# Nanobody designs against a Pyrodictiaceae phosphoribosyl-ATP pyrophosphatase

The target, phosphoribosyl-ATP pyrophosphatase or a domain of it: MSTTLGFLDHLYKVVLDRIKNPRPGSYTATIAKQGLPFAVKKVLEESGELGIELLVGSRQRVVEEAADLLYHLLVALALKGVDVKDVAKELVKRHESRTR

The starting nanobody: EVQLVESGGGLVQPGGSLTLSCAASGFTFSSNSMAWYRQAPGKKRELVAGIDTEGDTGYMDSVKGRFTISRDNAKNSVYLQMNSLRAEDTAVYYCATKVPEGFFTPRVWGQGTLVTVSS

A model of the two together, with the target as the first chain:
């Protein structure tokens, strides 16, 4: 299993599959059934939790909350039809503009 | 079923001490971070203290030096030692954890234990 940020592209594809082919007990399918407004609520909630852990928590707690935020971000992007690779392309574009 | 049961709350005078306990069941306790939260009337629930699987701790600024979180993996329990209590520490205190379920770790709460700091 990859332990790099390249795993996020794989995770995005898994999220897409769970949205299109819902399975019993799948949290991703549950979020998708409730829709994009619920997914947005979760992104905001997890962002707040990460902020608290960054201020007062341990390194491990920060990693755990950052993972939860990233997961919910991917679910929200998938529900909006935004590929995570397009987010990466935007950051590359900005980087290349800086170095010119 | 994941269960968190808090105990040890009560009425205490300012400057006093209390120890809160939380007994956990239904998950692998030693593999999960534990935390105490509190909620005062009319306020949002806030993180008080946390302890991770390696024993590293974190505290909100207003309780640093007064409160100590600890865990006993053999007893599946987490504790909050509260010293030098103040009126503003009055709240319902909740034990909490996040237990992985696939790619997400849903938060689980206990029912809470009331701490009242009053003269």
């Amino acid at each position: 299993m990859s332990t790099t940020l390249g795993f996020l592209d794989h995770l995005y594809k898994v999220v897409l599959d769970r949205i299109k082919n819902p399975r019993p007990g799948s949290y991703t399918a549950t979020i998708a059934k409730q829709g994009l407004p619920f997914a947005v609520k979760k992104v905001l909630e997890e962002s707040g939790e990460l902020g608290i852990e960054l201020l007062v928590g341990s390194r491990q707690r920060v990693v755990e909350e950052a993972a939860d935020l990233l997961y919910h971000l991917l679910v929200a992007l998938a529900l909006k039809g935004v590929d995570v690779k397009d987010v990466a392309k935007e950051l590359v574009k900005r980087h290349e503009s800086r170095t010119r | 079923e994941v269960q968190l049961v808090e105990s040890g709350g009560g009425l205490v005078q300012p400057g006093g001490s209390l120890t809160l306990s939380c007994a956990a069941s239904g998950f692998t306790f030693s593999s999960n971070s534990m935390a105490w939260y509190r909620q005062a009337p009319g306020k949002k629930r806030e993180l008080v203290a946390g302890i991770d699987t390696e024993g590293d701790t974190g505290y909100m600024d207003s309780v640093k030096g007064r409160f100590t979180i600890s865990r006993d993996n053999a007893k599946n329990s987490v504790y909050l030692q509260m010293n030098s209590l103040r009126a503003e520490d009055t709240a319902v205190y909740y034990c909490a954890t996040k237990v992985p379920e696939g790619f997400f770790t849903p938060r689980v709460w206990g029912q809470g234990t009331l701490v009242t700091v009053s003269s």

The site was mostly helical. It included an acidic patch (target Glu46, Glu49, Glu65 and Asp68), a polar stretch around Ser58 and Gln60, and a hydrophobic and aromatic surface around Leu11, Tyr27, Tyr71 and His72. The binder met it with its three variable loops, CDR1 to CDR3, and framework Leu47. Residues are numbered sequentially along each chain, without an antibody scheme. Every structure and binding outcome here was computed, and none was measured.

## CDR1 and CDR2 at the polar stretch

Isoleucine in place of Ser33, in CDR1, was predicted to make the binder stick far less tightly than the starting design. The serine had rested against target Arg61, while the variant could not be placed reliably on the target. A branched, oily side chain was probably a poor match for these polar surroundings.

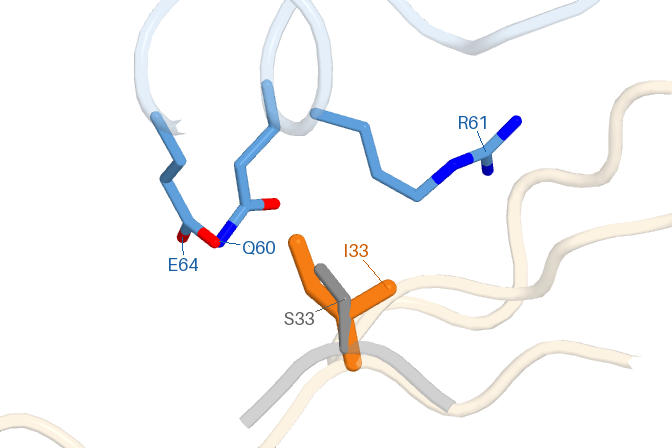
Isoleucine in place of Ser33 near target Gln60, Arg61 and Glu64, with the old side chain gray, the new orange and the target blue. The close-ups each come from a single predicted structure, whose polar contacts are dashed; the text goes by what most predictions agree on, which may be fewer bonds.

A design with proline in place of Thr53, in CDR2, was also built from the start, and was by far the weaker predicted binder. Threonine had hydrogen-bonded to target Gln60 through both backbone and side chain. Proline lacks a hydroxyl and an amide hydrogen and constrains the backbone, which may explain why no convincing complex emerged.

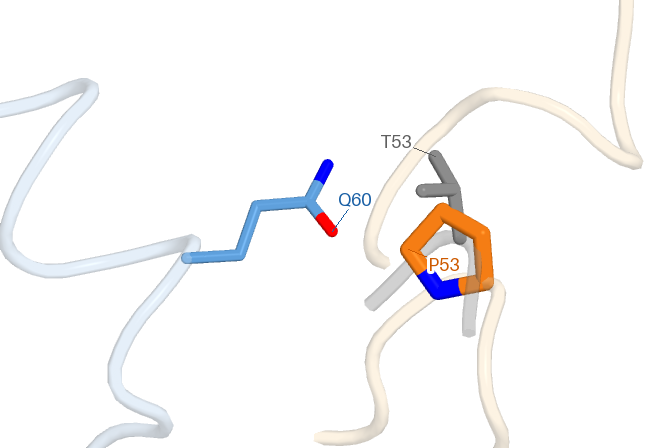
Proline in place of Thr53, beside target Gln60.

## CDR3 across the aromatic surface and acidic patch

Isoleucine in place of Glu101 and glycine in place of Phe104, both in CDR3, were compared with the start: the predicted advantage went to the variant. Glu101 had lacked a steady partner, whereas isoleucine lay against target Tyr27. Phe104 had pressed on target Tyr27, Asp68, Tyr71 and His72, but glycine only grazed the tyrosines. Binder Pro106 also reached Tyr27, while Ser33 left target Arg61 and binder Tyr59 lost its backbone hydrogen bond to target Val56. Neither edit could be credited alone, and both were carried forward.

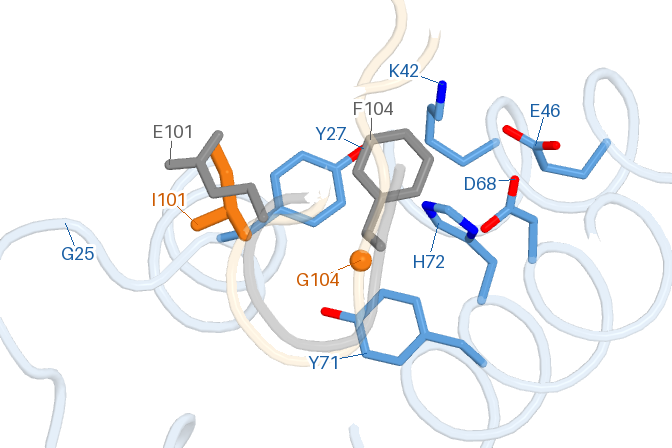
Isoleucine in place of Glu101 and glycine in place of Phe104, with target Tyr27, Asp68, Tyr71 and His72.

Together, tyrosine in place of Gly58 in CDR2 and asparagine in place of Arg107 in CDR3 made the modelled grip far looser than that of the best design so far. Glycine had only brushed target Val56, while arginine had paired with the acidic patch, including Glu49. The variant had no dependable placement, and added bulk, lost charge or both could have been responsible.

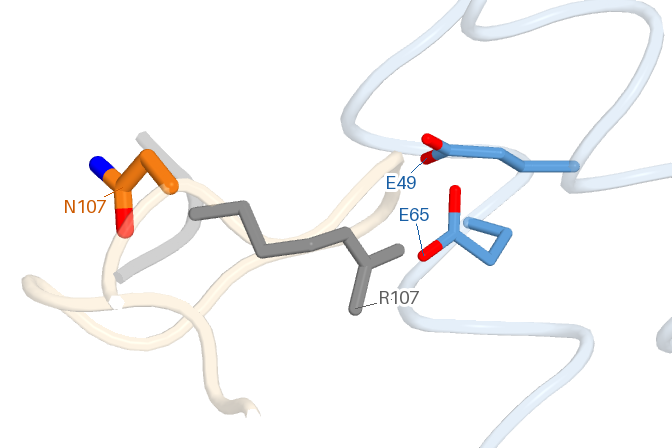
Asparagine in place of Arg107, laid onto the earlier design's pose, with target Glu49 and Glu65.

Built from the best design so far, a variant with glutamate in place of Pro106 was the stronger predicted binder. The proline's contact with target Tyr27 disappeared, and glutamate found no steady partner. However, binder Lys98 settled against target Glu65, and binder Thr105 gained packing and a backbone hydrogen bond with target Asp68. Removing the rigid proline may have let CDR3 seat its other residues better. The edit was kept.

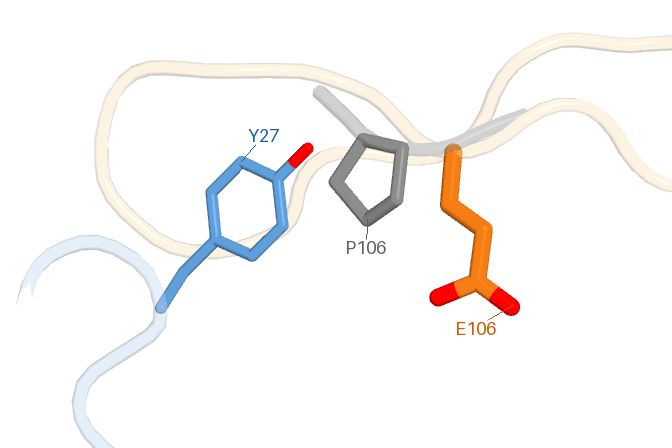
Glutamate in place of Pro106, near target Tyr27.

With leucine in place of Ile101 and phenylalanine in place of Gly104, the computed advantage lay heavily with the best design so far. Leucine touched target Tyr27 as isoleucine had. Where glycine had made only glancing contact, phenylalanine leaned on target Tyr27, Ile31, Tyr71 and His72, and binder Leu47 also reached target Val56. These added contacts did not explain the loss.

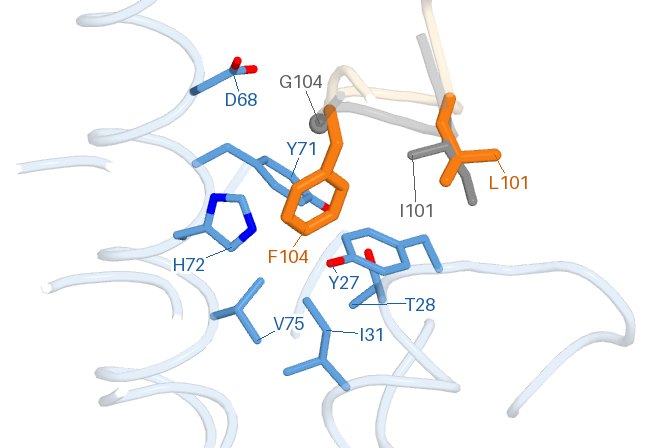
Leucine in place of Ile101 and phenylalanine in place of Gly104, with target Tyr27, Ile31, Tyr71 and His72.

Tyrosine in place of Glu54 in CDR2, paired with phenylalanine in place of Gly104, was predicted to make the binder stick less tightly. Tyrosine lay against target Gln60, which glutamate had scarcely reached, and phenylalanine met target Tyr27, Lys42, Tyr71 and His72. Again more contact brought no benefit, though the pairing left each edit's share unknown.

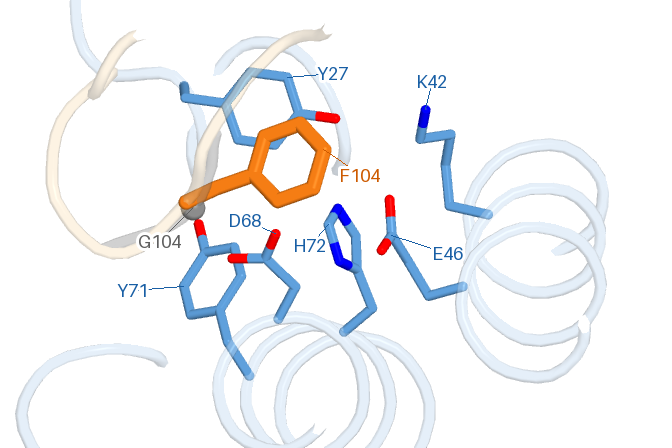
Phenylalanine in place of Gly104, with target Tyr27, Lys42, Tyr71 and His72.

## Around target Ser58, Gln60 and Glu64

The design with glutamate in place of Asp52, in CDR2, was a much weaker predicted binder than the best design so far. Aspartate had hydrogen-bonded to target Ser58 and rested on Gln60, whereas the variant had no trustworthy bound arrangement. Since the charge was unchanged, the extra length was the likely difficulty.

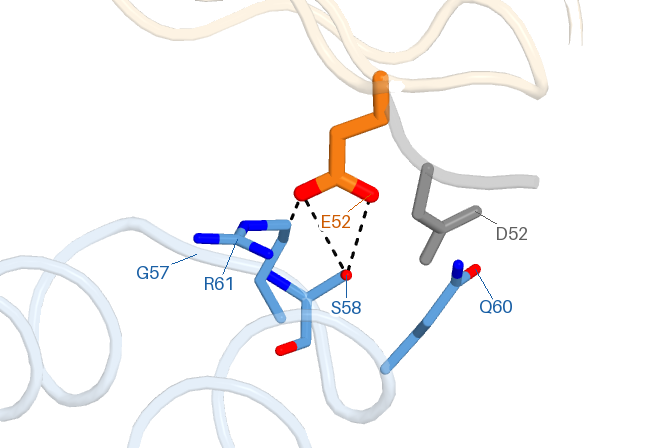
Glutamate in place of Asp52, near target Ser58 and Gln60.

Asparagine in place of Ser33 was weighed against the best design so far, which held a large predicted advantage. In that design the serine hydrogen-bonded to target Glu64. Asparagine kept this bond, added another to target Gln60 and touched Arg61, so the contacts offered no explanation. Taken with the isoleucine result, this suggested that the position needed a small side chain.

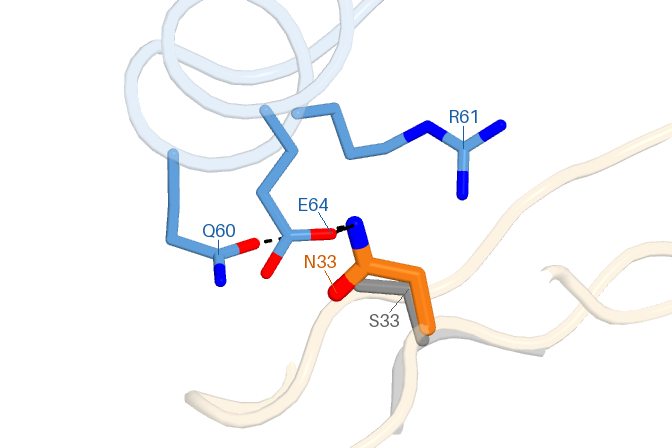
Asparagine in place of Ser33, with target Gln60, Arg61 and Glu64.

## Charged residues of CDR3 and CDR2

Put simply, tyrosine in place of Lys98, in CDR3, made the binder hold far less tightly in the prediction. Lysine had formed salt bridges with target Glu46, Glu49, Glu65 and Asp68. Tyrosine instead lay against target Arg61, and binder Ser33 lost its bond to target Glu64. New packing by binder Leu47 and Asp52 apparently could not replace a positive charge among so many carboxylates.

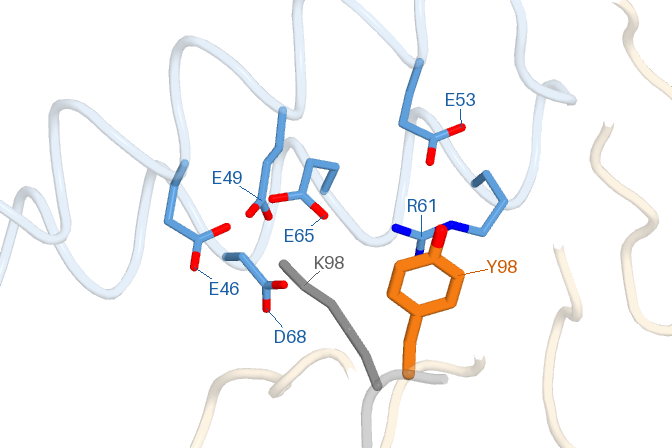
Tyrosine in place of Lys98, with target Glu46, Glu49, Arg61, Glu65 and Asp68.

A design with lysine in place of Arg107 was predicted to be neither clearly stronger nor weaker than the best design so far. Both side chains formed a salt bridge with target Glu49, suggesting that the charge mattered more than the group carrying it. Arginine was retained.

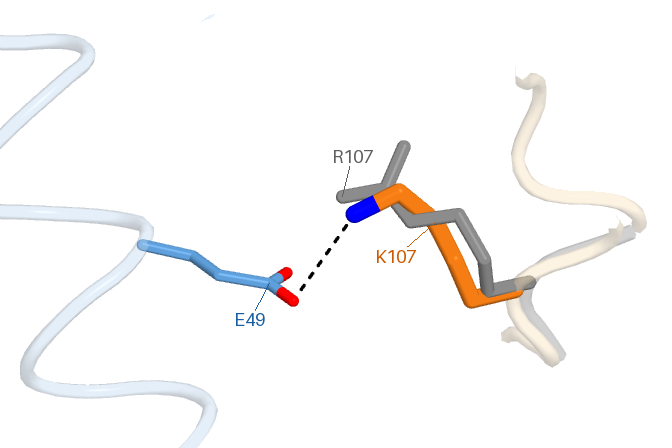
Lysine in place of Arg107, beside target Glu49.

For serine in place of Asp52, the predicted advantage went to the best design so far. Serine stayed against target Gln60 and hydrogen-bonded to it, and binder Leu47 reached target Val56, but the bond to target Ser58 was gone. The loss was milder than with glutamate, perhaps because a short polar residue still fitted without reproducing aspartate's bond.

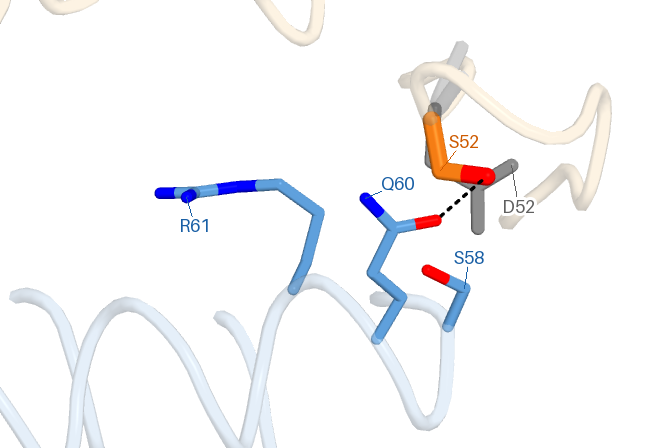
Serine in place of Asp52, with target Ser58, Gln60 and Arg61.

## CDR3 along the helix bearing target Asp68 and Tyr71

Proline in place of Gly104 left the binder sticking about as tightly as before, by prediction. It nestled against target Tyr27, Tyr71 and His72, which glycine had only skimmed. Binder Arg107 gained a salt bridge to target Glu65 and binder Leu47 met target Val56, while Thr105 in CDR3 lost its packing against target Asp68. A compact residue seemed acceptable here, but glycine stayed.

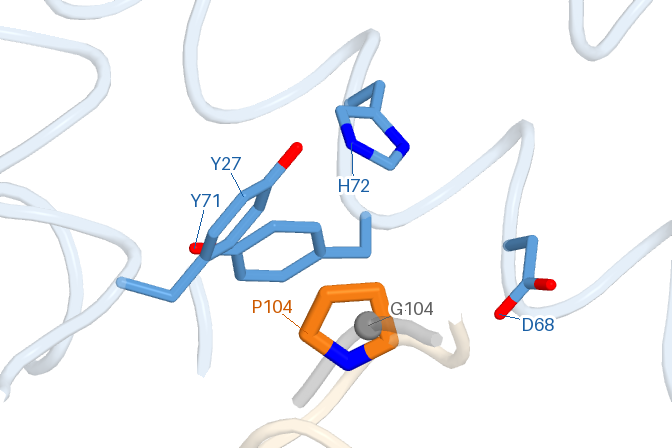
Proline in place of Gly104, with target Tyr27, Asp68, Tyr71 and His72.

Leucine in place of Gly104, made from the best design so far, gave a far weaker predicted binder. Leucine pressed on target Tyr27, Asp68, Tyr71 and His72. Binder Thr105 lost its packing against Asp68, but that had also happened with proline and could hardly explain the difference. The larger side chain may have hindered the seating of the loop.

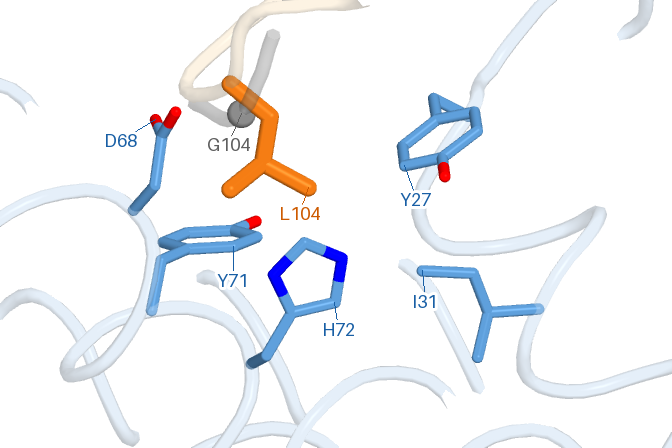
Leucine in place of Gly104, with target Tyr27, Asp68, Tyr71 and His72.

Leucine in place of Asp52 and glutamine in place of Phe103 were compared jointly with the best design so far, which kept a wide computed advantage. No reliable complex was obtained. One edit removed the polar partner of target Ser58, and the other put an amide where a ring had lain against target Leu11 and Tyr71. Either mismatch might have been enough.

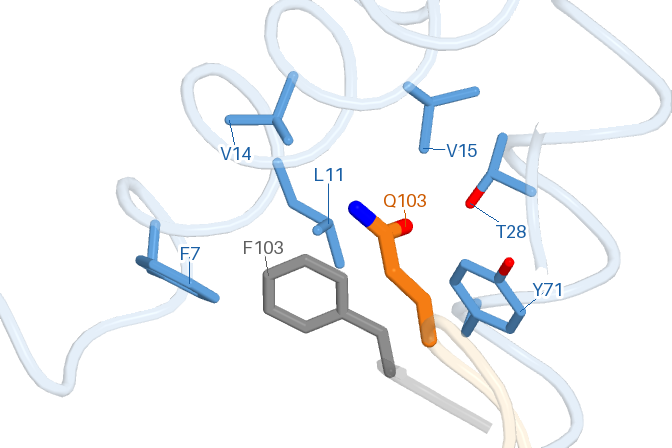
Glutamine in place of Phe103, laid onto the earlier design's pose, with target Leu11, Val14 and Tyr71.

Tyrosine in place of Thr105 was predicted to make the binder stick more tightly. Threonine's hydrogen bonds and packing had centred on target Asp68. Tyrosine instead hydrogen-bonded to target Lys42 and Glu46 and lay against Glu46, Asp68 and His72. Its broad ring and far-reaching hydroxyl apparently outweighed the lost bonds, as well as the packing that binder Lys98 and Ile101 gave up against target Glu65 and Tyr27. This became the best design so far.

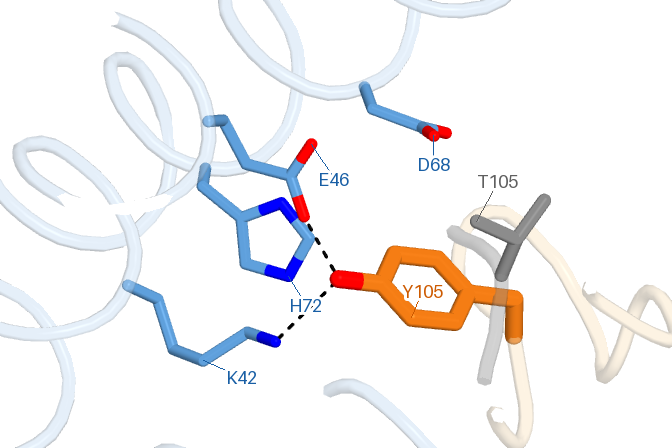
Tyrosine in place of Thr105, with target Lys42, Glu46, Asp68 and His72.

A variant with phenylalanine in place of Gly104 was built from that design, and was much the weaker predicted binder. Glycine had lightly touched target Tyr27 and Tyr71, whereas the variant could not be positioned with confidence. This time the edit stood alone, supporting the inference that bulk at position 104 was unfavorable, at least beside binder Tyr105.

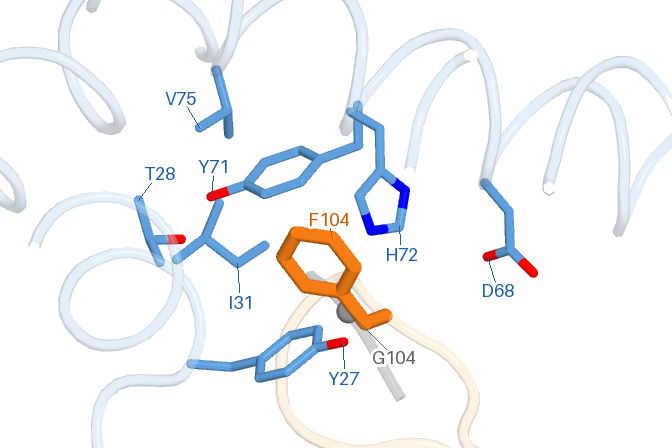
Phenylalanine in place of Gly104, with target Tyr27, Ile31, Tyr71 and His72.

With leucine in place of Gly58 and tyrosine in place of Phe103, the predicted advantage went overwhelmingly to the best design so far. Glycine had grazed target Val56 and Gly57, and phenylalanine had rested on target Leu11 and Tyr71. The variant's placement was uncertain. Crowding in CDR2 and a hydroxyl on a hydrophobic surface were both plausible causes, and could not be separated.

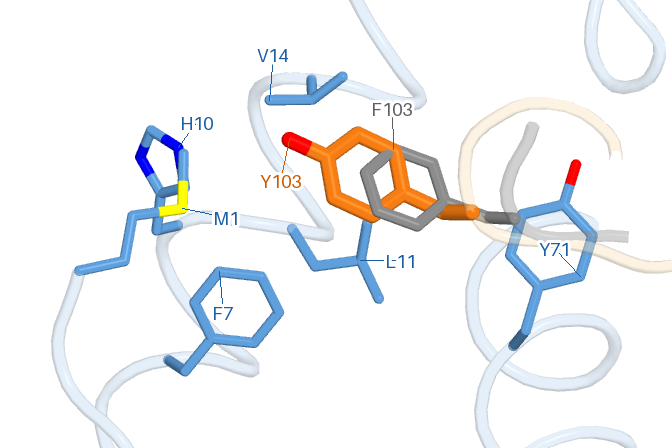
Tyrosine in place of Phe103, with target Phe7, Leu11, Val14 and Tyr71.

## The interface as a whole

The best design overall: EVQLVESGGGLVQPGGSLTLSCAASGFTFSSNSMAWYRQAPGKKRELVAGIDTEGDTGYMDSVKGRFTISRDNAKNSVYLQMNSLRAEDTAVYYCATKVPIGFGYERVWGQGTLVTVSS

It carried Ile101, Gly104, Tyr105 and Glu106, and was predicted to bind far better than the start, with moderate confidence in the modelled interface.

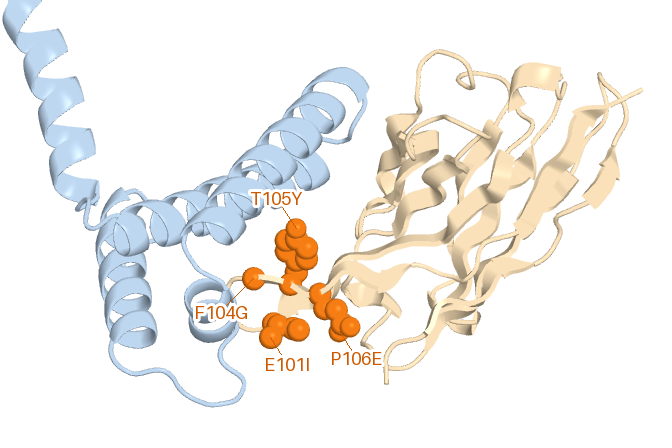
The whole final complex, with the target pale blue, the binder pale orange and the side chains that differ from the start as orange spheres.

The predictions favored positive charge facing the acidic patch, with lysine at binder position 98 and arginine or lysine at 107. They favored tyrosine at 105, reaching target Lys42 and Glu46, flanked by a compact residue at 104 and by glutamate over proline at 106. Along the polar stretch they preferred short hydrogen-bonding side chains, with binder Ser33, Asp52 and Thr53 meeting target Glu64, Ser58 and Gln60, respectively. Hydrophobic contact came from binder Leu47 on target Ile52 and binder Phe103 on target Leu11 and Tyr71.

The predictions disfavored larger residues at binder position 33, glutamate or serine at 52, proline at 53, tyrosine at 98, and leucine or phenylalanine at 104, even where these added contacts. Keeping binder Gly58 and Phe103 also looked prudent, although both were changed only alongside other edits.